# Designing a minibinder against the molybdopterin synthase sulfur carrier subunit

A valine in the C-terminal tail of the molybdopterin synthase sulfur carrier subunit is the landmark of this site: a branched, nonpolar side chain on a loop, approached by two helices of a 67-residue minibinder. All structures and binding outcomes described here are computed predictions, and none has been measured.

Target sequence: MNIEVTFFAIYRERIGKNKHTVHLPEKANVANLVSAIRTEFPLIAPPSVNIVVAVNAEYAEETDMLHEGDDVCLIPPVSGG

Starting binder: SEFDREAAEMAGLFDEEDLGDPRILALIVARLRAKAKAVPRPREFYERMLRHFPPRARRALARLLSQ

A model of the two together, with the target as the first chain:
Amino acid sequence: MNIEVTFFAIYRERIGKNKHTVHLPEKANVANLVSAIRTEFPLIAPPSVNIVVAVNAEYAEETDMLHEGDDVCLIPPVSGG
Amino acid sequence: SEFDREAAEMAGLFDEEDLGDPRILALIVARLRAKAKAVPRPREFYERMLRHFPPRARRALARLLSQ
């Protein structure tokens, strides 16, 4: 399946564009998406820095499954949480 | 306060283009509502937190929080 990812804030700045299509297996979760992004864009964030994912305008957990057509956003973490 | 520091950081993470995106606004609202559950005066809390945001975003967030 193909997932369109929108980059916000510093991620948009570091990547140099606001959207990117990620190719994932049909049974993929948020953790799989983040791993693919870090592999393709190693400079997106240090390994110790969490990447916050929102799916369909709601914060998502790493184990949440993805589906074709999901609206995925990557957002930097706020201190403390 | 810790709340003020977090709100200022959140507002500073996004430029005005991002703060015009309804997905970003929805996520900010969700985070503020979650924190408001732990405060005695939620309306005063929202008013204080929204002061960290630029005027257009402040108005948009205020409308969403009133729903």

That valine, target Val78, meets Glu9, Met10 and Leu13 of binder helix 1 and Arg31 of helix 3. Helix 3 also lies against the target's strands, while binder Asp15 and Asp18 pair with target Arg12. Each variant is made from the best design so far, called the parent, and compared with it.

## Around the target's tail

R5K changes a helix 1 arginine that only grazes target Ser79. Predicted binding is essentially unchanged, and the parent stays. Lys5 makes no lasting contact, so this exchange of positive side chains probably has little at stake.

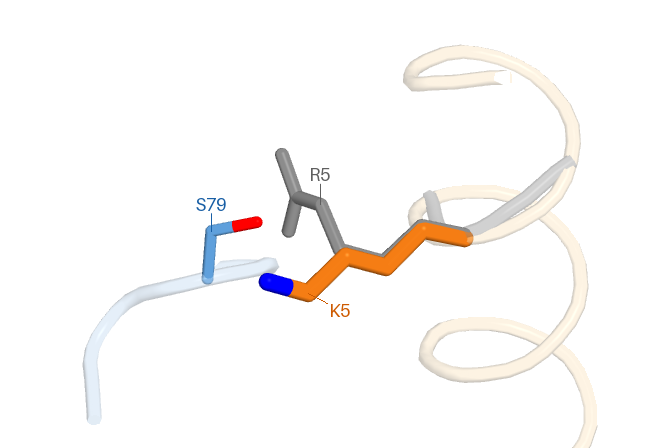
R5K near target Ser79, with the old side chain in gray, the new one in orange and the target in blue. The close-ups each come from a single predicted structure, whose polar contacts are dashed; some don't hold up in repeat predictions, and the text doesn't count them.

R31I replaces the helix 3 arginine that rests against target Val78. It is predicted to impair binding severely, and no reliable complex emerges. Although isoleucine is hydrophobic, it may lack the reach and flexibility that arginine brings to this contact.

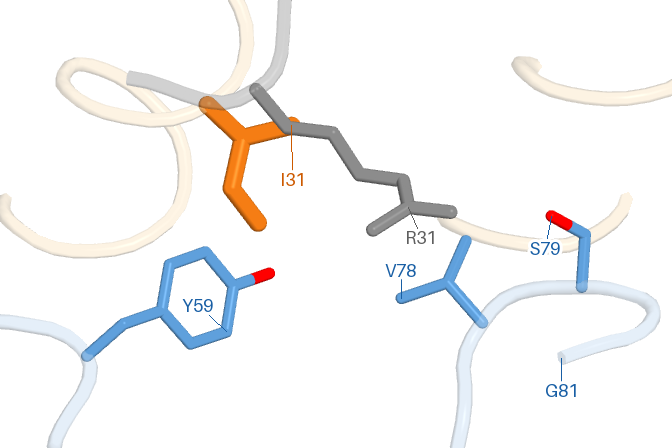
R31I with target Tyr59, Val78, Ser79 and Gly81.

## Across the target's strands

Binder Asp21, in the loop before helix 3, touches target Phe8. Trimming it with D21A is computed to be highly unfavorable, leaving the binder's placement uncertain. Aspartate often caps the start of a helix by accepting backbone hydrogen bonds, and alanine may remove such support.

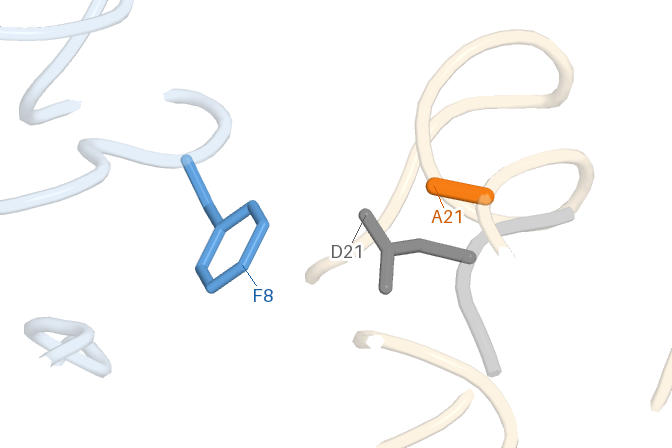
D21A beside target Phe8.

F14V shrinks a binder loop residue that lies against target Ala9 and Ile75. The substitution is predicted to impair binding greatly. No dependable bound structure results, plausibly because valine cannot span the nonpolar surface that the ring covers.

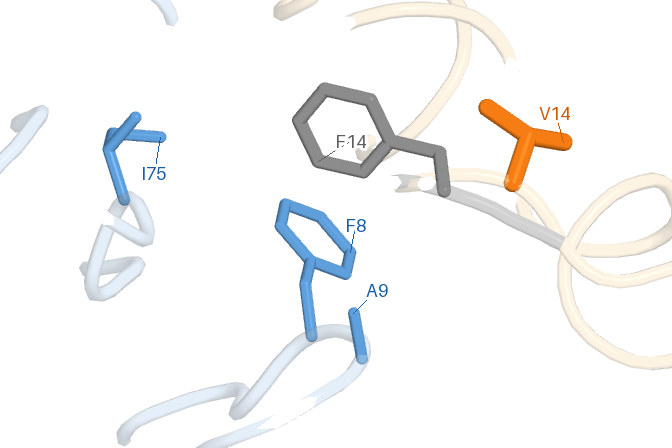
F14V with target Phe8, Ala9 and Ile75.

L27A shortens the helix 3 leucine nestled against target Ala54, Glu58 and Tyr59. It is computed to be strongly unfavorable, with no clear docking arrangement. A lone methyl group probably leaves a gap between the helix and the target.

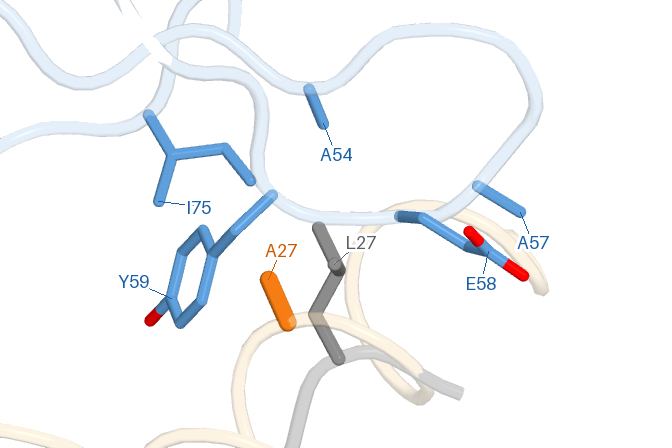
L27A among target Ala54, Glu58, Tyr59 and Ile75.

## Helix 1 and the loop before helix 3

L13M alters a helix 1 leucine whose partner is target Val78. It is predicted to improve binding, and this variant becomes the parent. Met13 keeps that contact and also reaches target Pro76, suggesting that a longer, unbranched side chain follows the tail's nonpolar surface more closely.

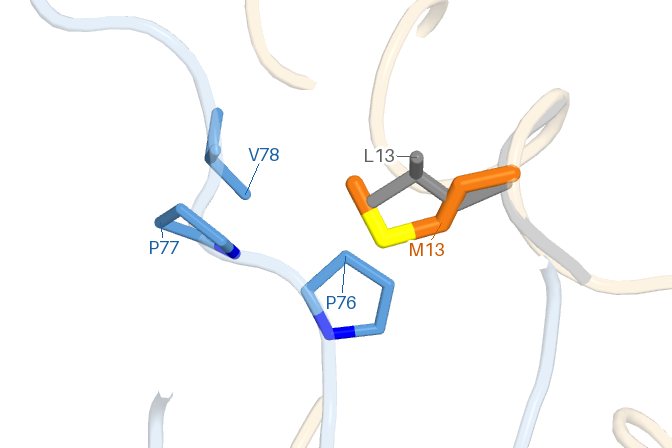
L13M beside target Pro76, Pro77 and Val78.

D21P puts proline in place of the binder aspartate that touches target Phe8. The result is computed to be very unfavorable, and the binder has no well-defined position. Like alanine, proline lacks a side chain that can cap a helix, which fits a structural role for the aspartate.

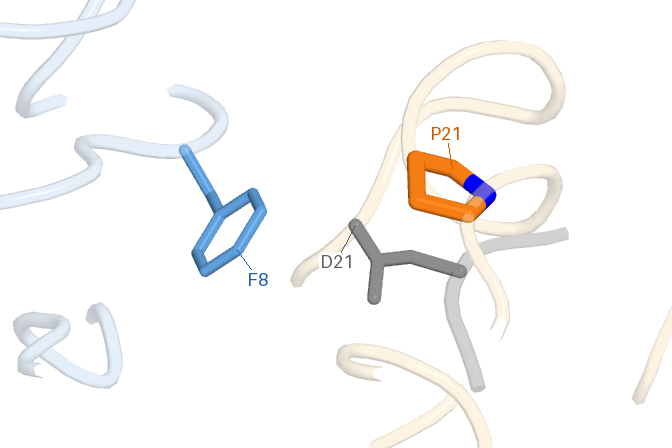
D21P beside target Phe8.

M13Y places an aromatic ring where the binder's methionine contacts target Pro76 and Val78. This is predicted to impair binding sharply. There is no trustworthy complex to inspect, but tyrosine may be too broad and rigid for a space that accepts leucine and methionine.

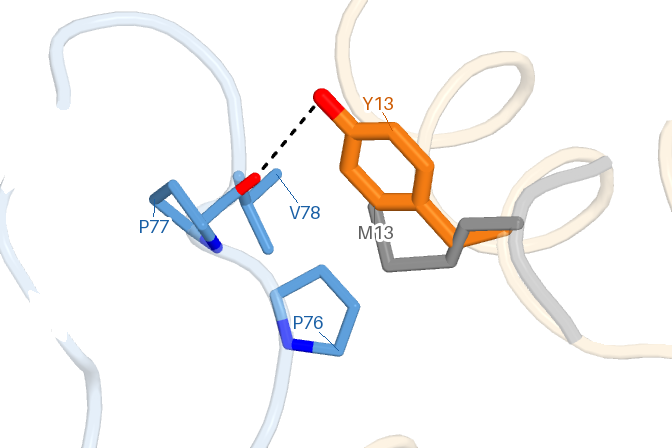
M13Y with target Pro76, Pro77 and Val78.

E6T and K35Q come together. In the parent, Glu6 of helix 1 touches target Val78, while Lys35 of helix 3 has no regular partner on the target. The pair is computed to be favorable, and both are carried forward. Binder Thr6 still touches the valine and Gln35 stays out of contact, so the contacts do not explain the gain, and neither substitution can be credited alone.

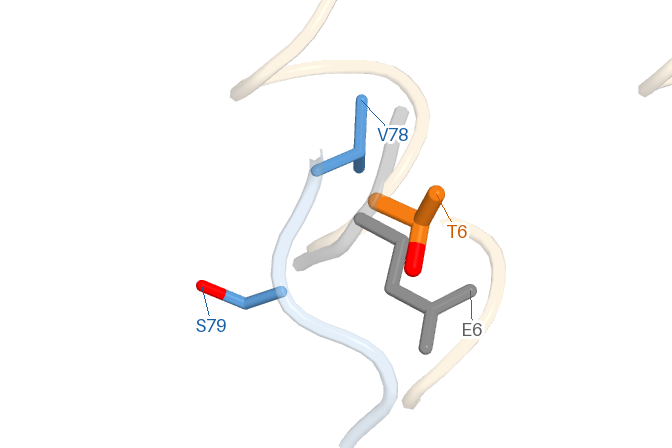
E6T near target Val78 and Ser79.

## The packing faces of helices 3 and 1

L27K introduces a positive charge where the binder's leucine meets target Ala54, Glu58 and Tyr59. It is predicted to impair binding severely, yielding no convincing complex. The nearby glutamate might seem to invite lysine, but partly burying a charge probably costs more than any salt bridge would return.

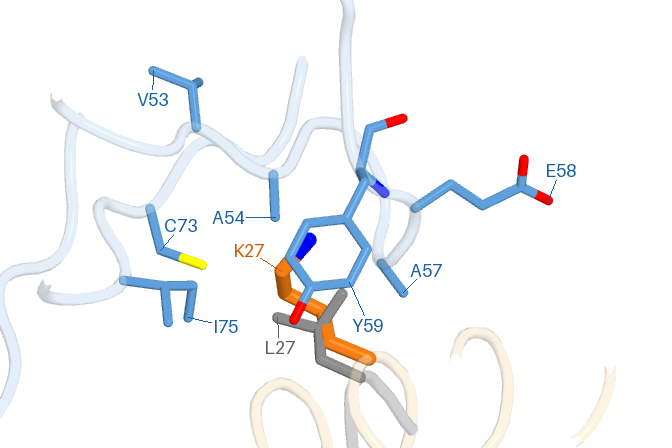
L27K among target Ala54, Glu58, Tyr59, Cys73 and Ile75.

I24V removes one carbon from the helix 3 isoleucine that contacts target Phe8 and Ile75. The change is computed to be highly unfavorable. Val24 retains target Phe8 but no longer reaches target Ile75. Elsewhere, binder Arg23 shifts its packing from target Cys73 to target Thr6, and the binder's own Thr6 loses target Val78. A small cavity thus appears to unsettle distant parts of the interface.

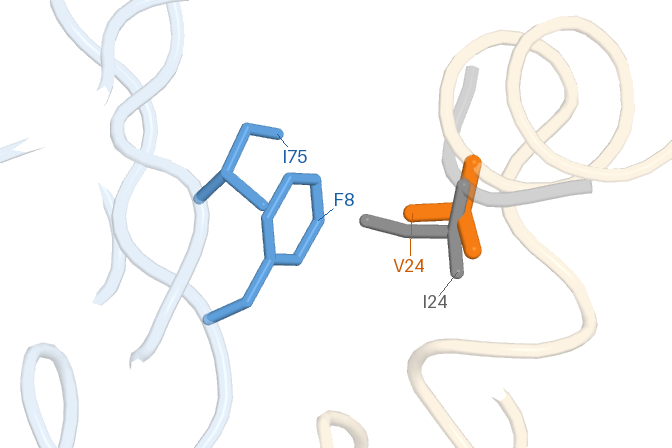
I24V with target Phe8 and Ile75.

T6V swaps a hydroxyl for a methyl on the binder threonine next to target Val78. The effect is computed to be about neutral, so threonine remains. Val6 keeps the same contact, as its similar shape would suggest, and binder Arg5 gains a hydrogen bond to the backbone of target Ser79 without evident benefit.

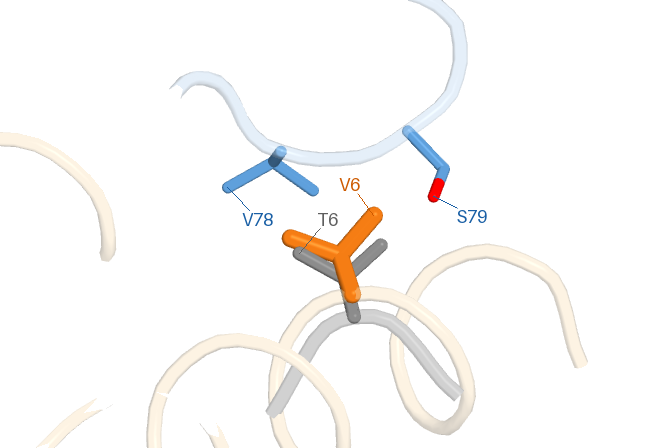
T6V near target Val78 and Ser79.

L27Q offers target Ala54, Glu58 and Tyr59 a neutral amide in place of the binder's leucine. It is predicted to impair binding greatly, and the bound arrangement becomes uncertain. Taken with alanine and lysine, glutamine suggests that this position needs both bulk and nonpolar character.

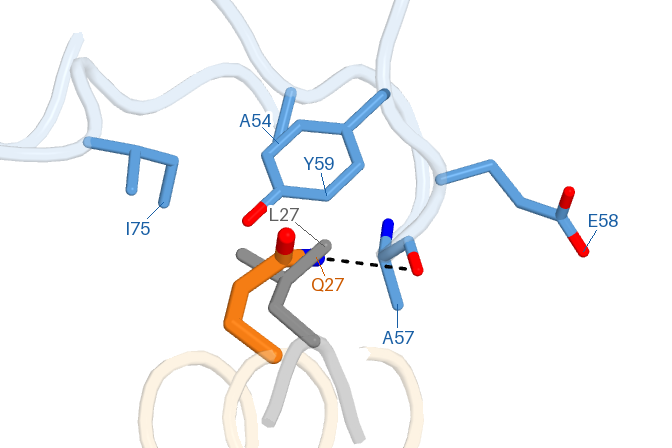
L27Q among target Ala54, Glu58, Tyr59 and Ile75.

E9W and R31V change two binder residues that touch target Val78. Glu9 also lies against target Ser79 and hydrogen bonds to its backbone and side chain. Together they are computed to be strongly unfavorable, and the binder cannot be placed reliably. Lost hydrogen bonds, tryptophan's bulk or valine's short reach could each contribute, though their shares cannot be separated.

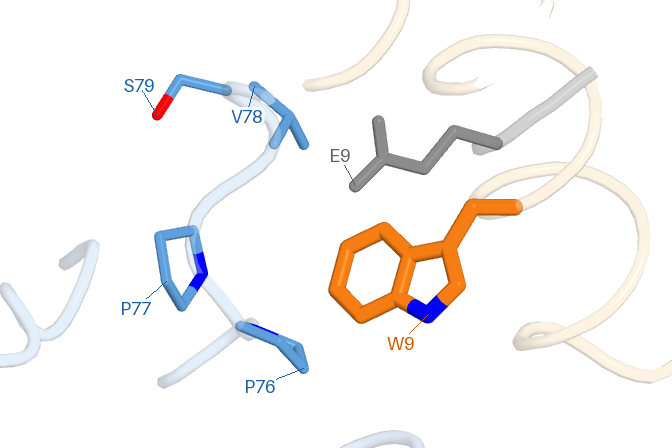
E9W with target Pro76, Pro77, Val78 and Ser79.

## The loop facing the target's helix

D15S replaces a binder loop aspartate that forms a salt bridge with target Arg12. The substitution is predicted to improve binding and joins the parent. Ser15 hydrogen bonds to the same arginine, which keeps its salt bridge with binder Asp18. A small neutral partner may preserve the polar contact while easing repulsion in this very acidic stretch of the binder.

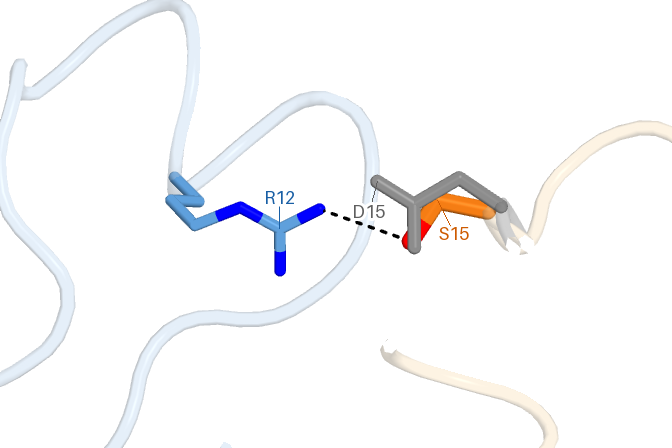
D15S beside target Arg12.

## The periphery of the interface

F45H changes a helix 4 phenylalanine that has no persistent contact with the target. It is computed to be unfavorable and is not kept. His45 makes no contact either, yet binder Thr6 loses target Val78 and binder Ile24 loses target Ile75, while binder Ala30 gains target Tyr59. The more polar ring may alter how the binder's helices sit together.

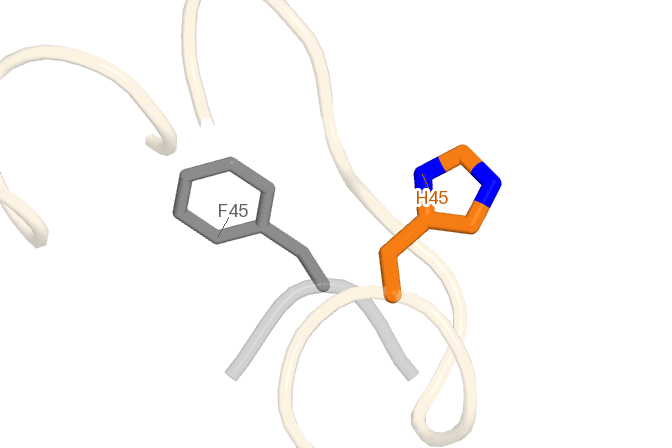
F45H, with no target residue close enough to draw.

E2R and A34E reverse a charge on helix 1 and add one on helix 3, at positions that do not regularly touch the target. Predicted binding stays about level, and the parent is retained. Neither new side chain engages the target, probably because both face solvent.

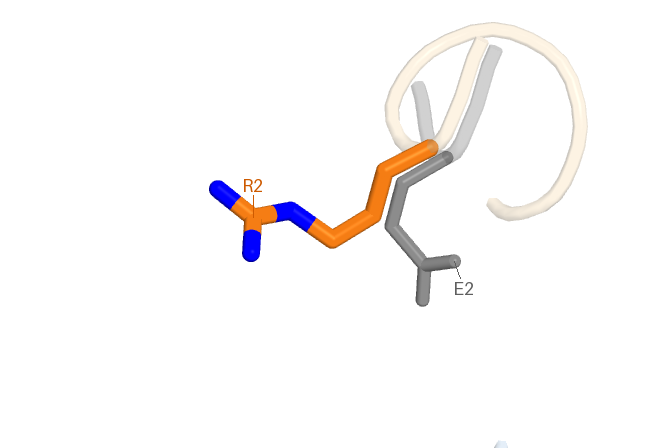
E2R, with no target residue near enough to show.

E2R is next paired with A38S, at a helix 3 position also out of contact with the target. This combination is computed to be roughly neutral and is not adopted. Neither new residue finds a target partner. Binder Arg31 gains a hydrogen bond to the backbone of target Gly81, but a bond to a presumably mobile chain end may be worth little.

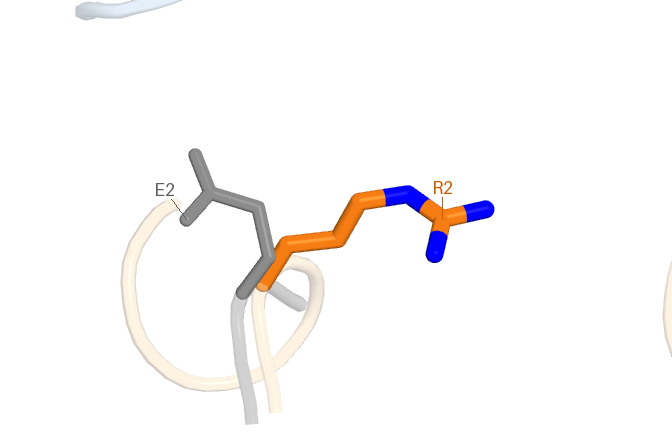
E2R on the binder, with no target residue in drawing range.

A38S and F45H are combined, both at binder positions without lasting target contacts. Predicted binding is about the same, so the parent stands. Neither Ser38 nor His45 engages the target. Since F45H alone is computed to be unfavorable, the serine may offset it, but the contacts do not show how.

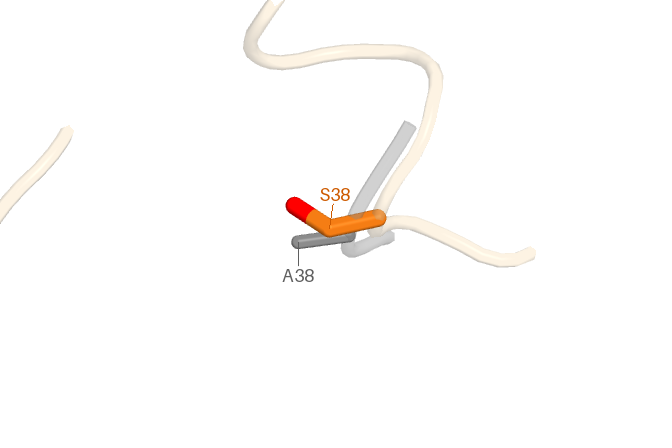
A38S, with no target residue close enough to appear.

## What this target wants from a binder

The best design overall carries E6T, L13M, D15S and K35Q, which together are predicted to improve binding greatly over the start, with a confidently modelled interface.

Final binder: SEFDRTAAEMAGMFSEEDLGDPRILALIVARLRAQAKAVPRPREFYERMLRHFPPRARRALARLLSQ

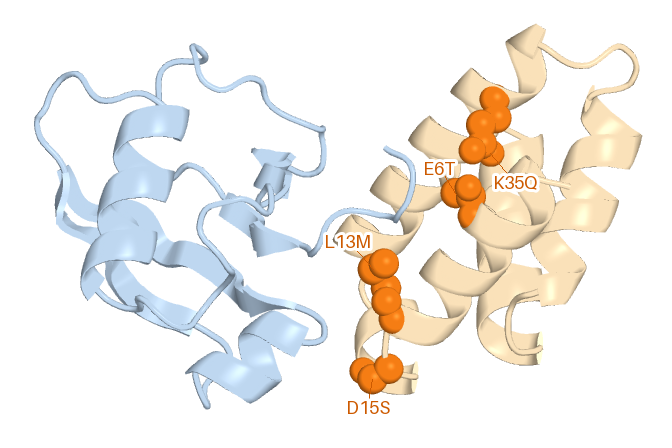
The whole final complex, with the target in pale blue, the binder in pale orange and side chains that differ from the start as orange spheres.

The predictions favor closely fitted nonpolar side chains over the target's strands and adjoining loops: binder Phe14 on target Ala9 and Ile75, binder Ile24 on target Phe8 and Ile75, and binder Leu27 on target Ala54, Glu58 and Tyr59. At the tail, they favor surrounding target Val78 with binder Thr6 or Val6, Glu9, Met10, the long Arg31 and a flexible Met13 that extends to target Pro76.

Polar residues frame this packing. Serine is preferred to aspartate at binder position 15, facing target Arg12, while aspartate suits binder position 21. The modelled salt bridges from binder Asp18 to target Arg12 and from binder Arg23 to target Asp71 are present in both the starting and final designs, although no variant tests them.

The predictions argue against shrinking binder positions 14, 24 or 27, making 27 polar or charged, putting tyrosine at 13, using alanine or proline at 21, or placing a short, branched residue at 31.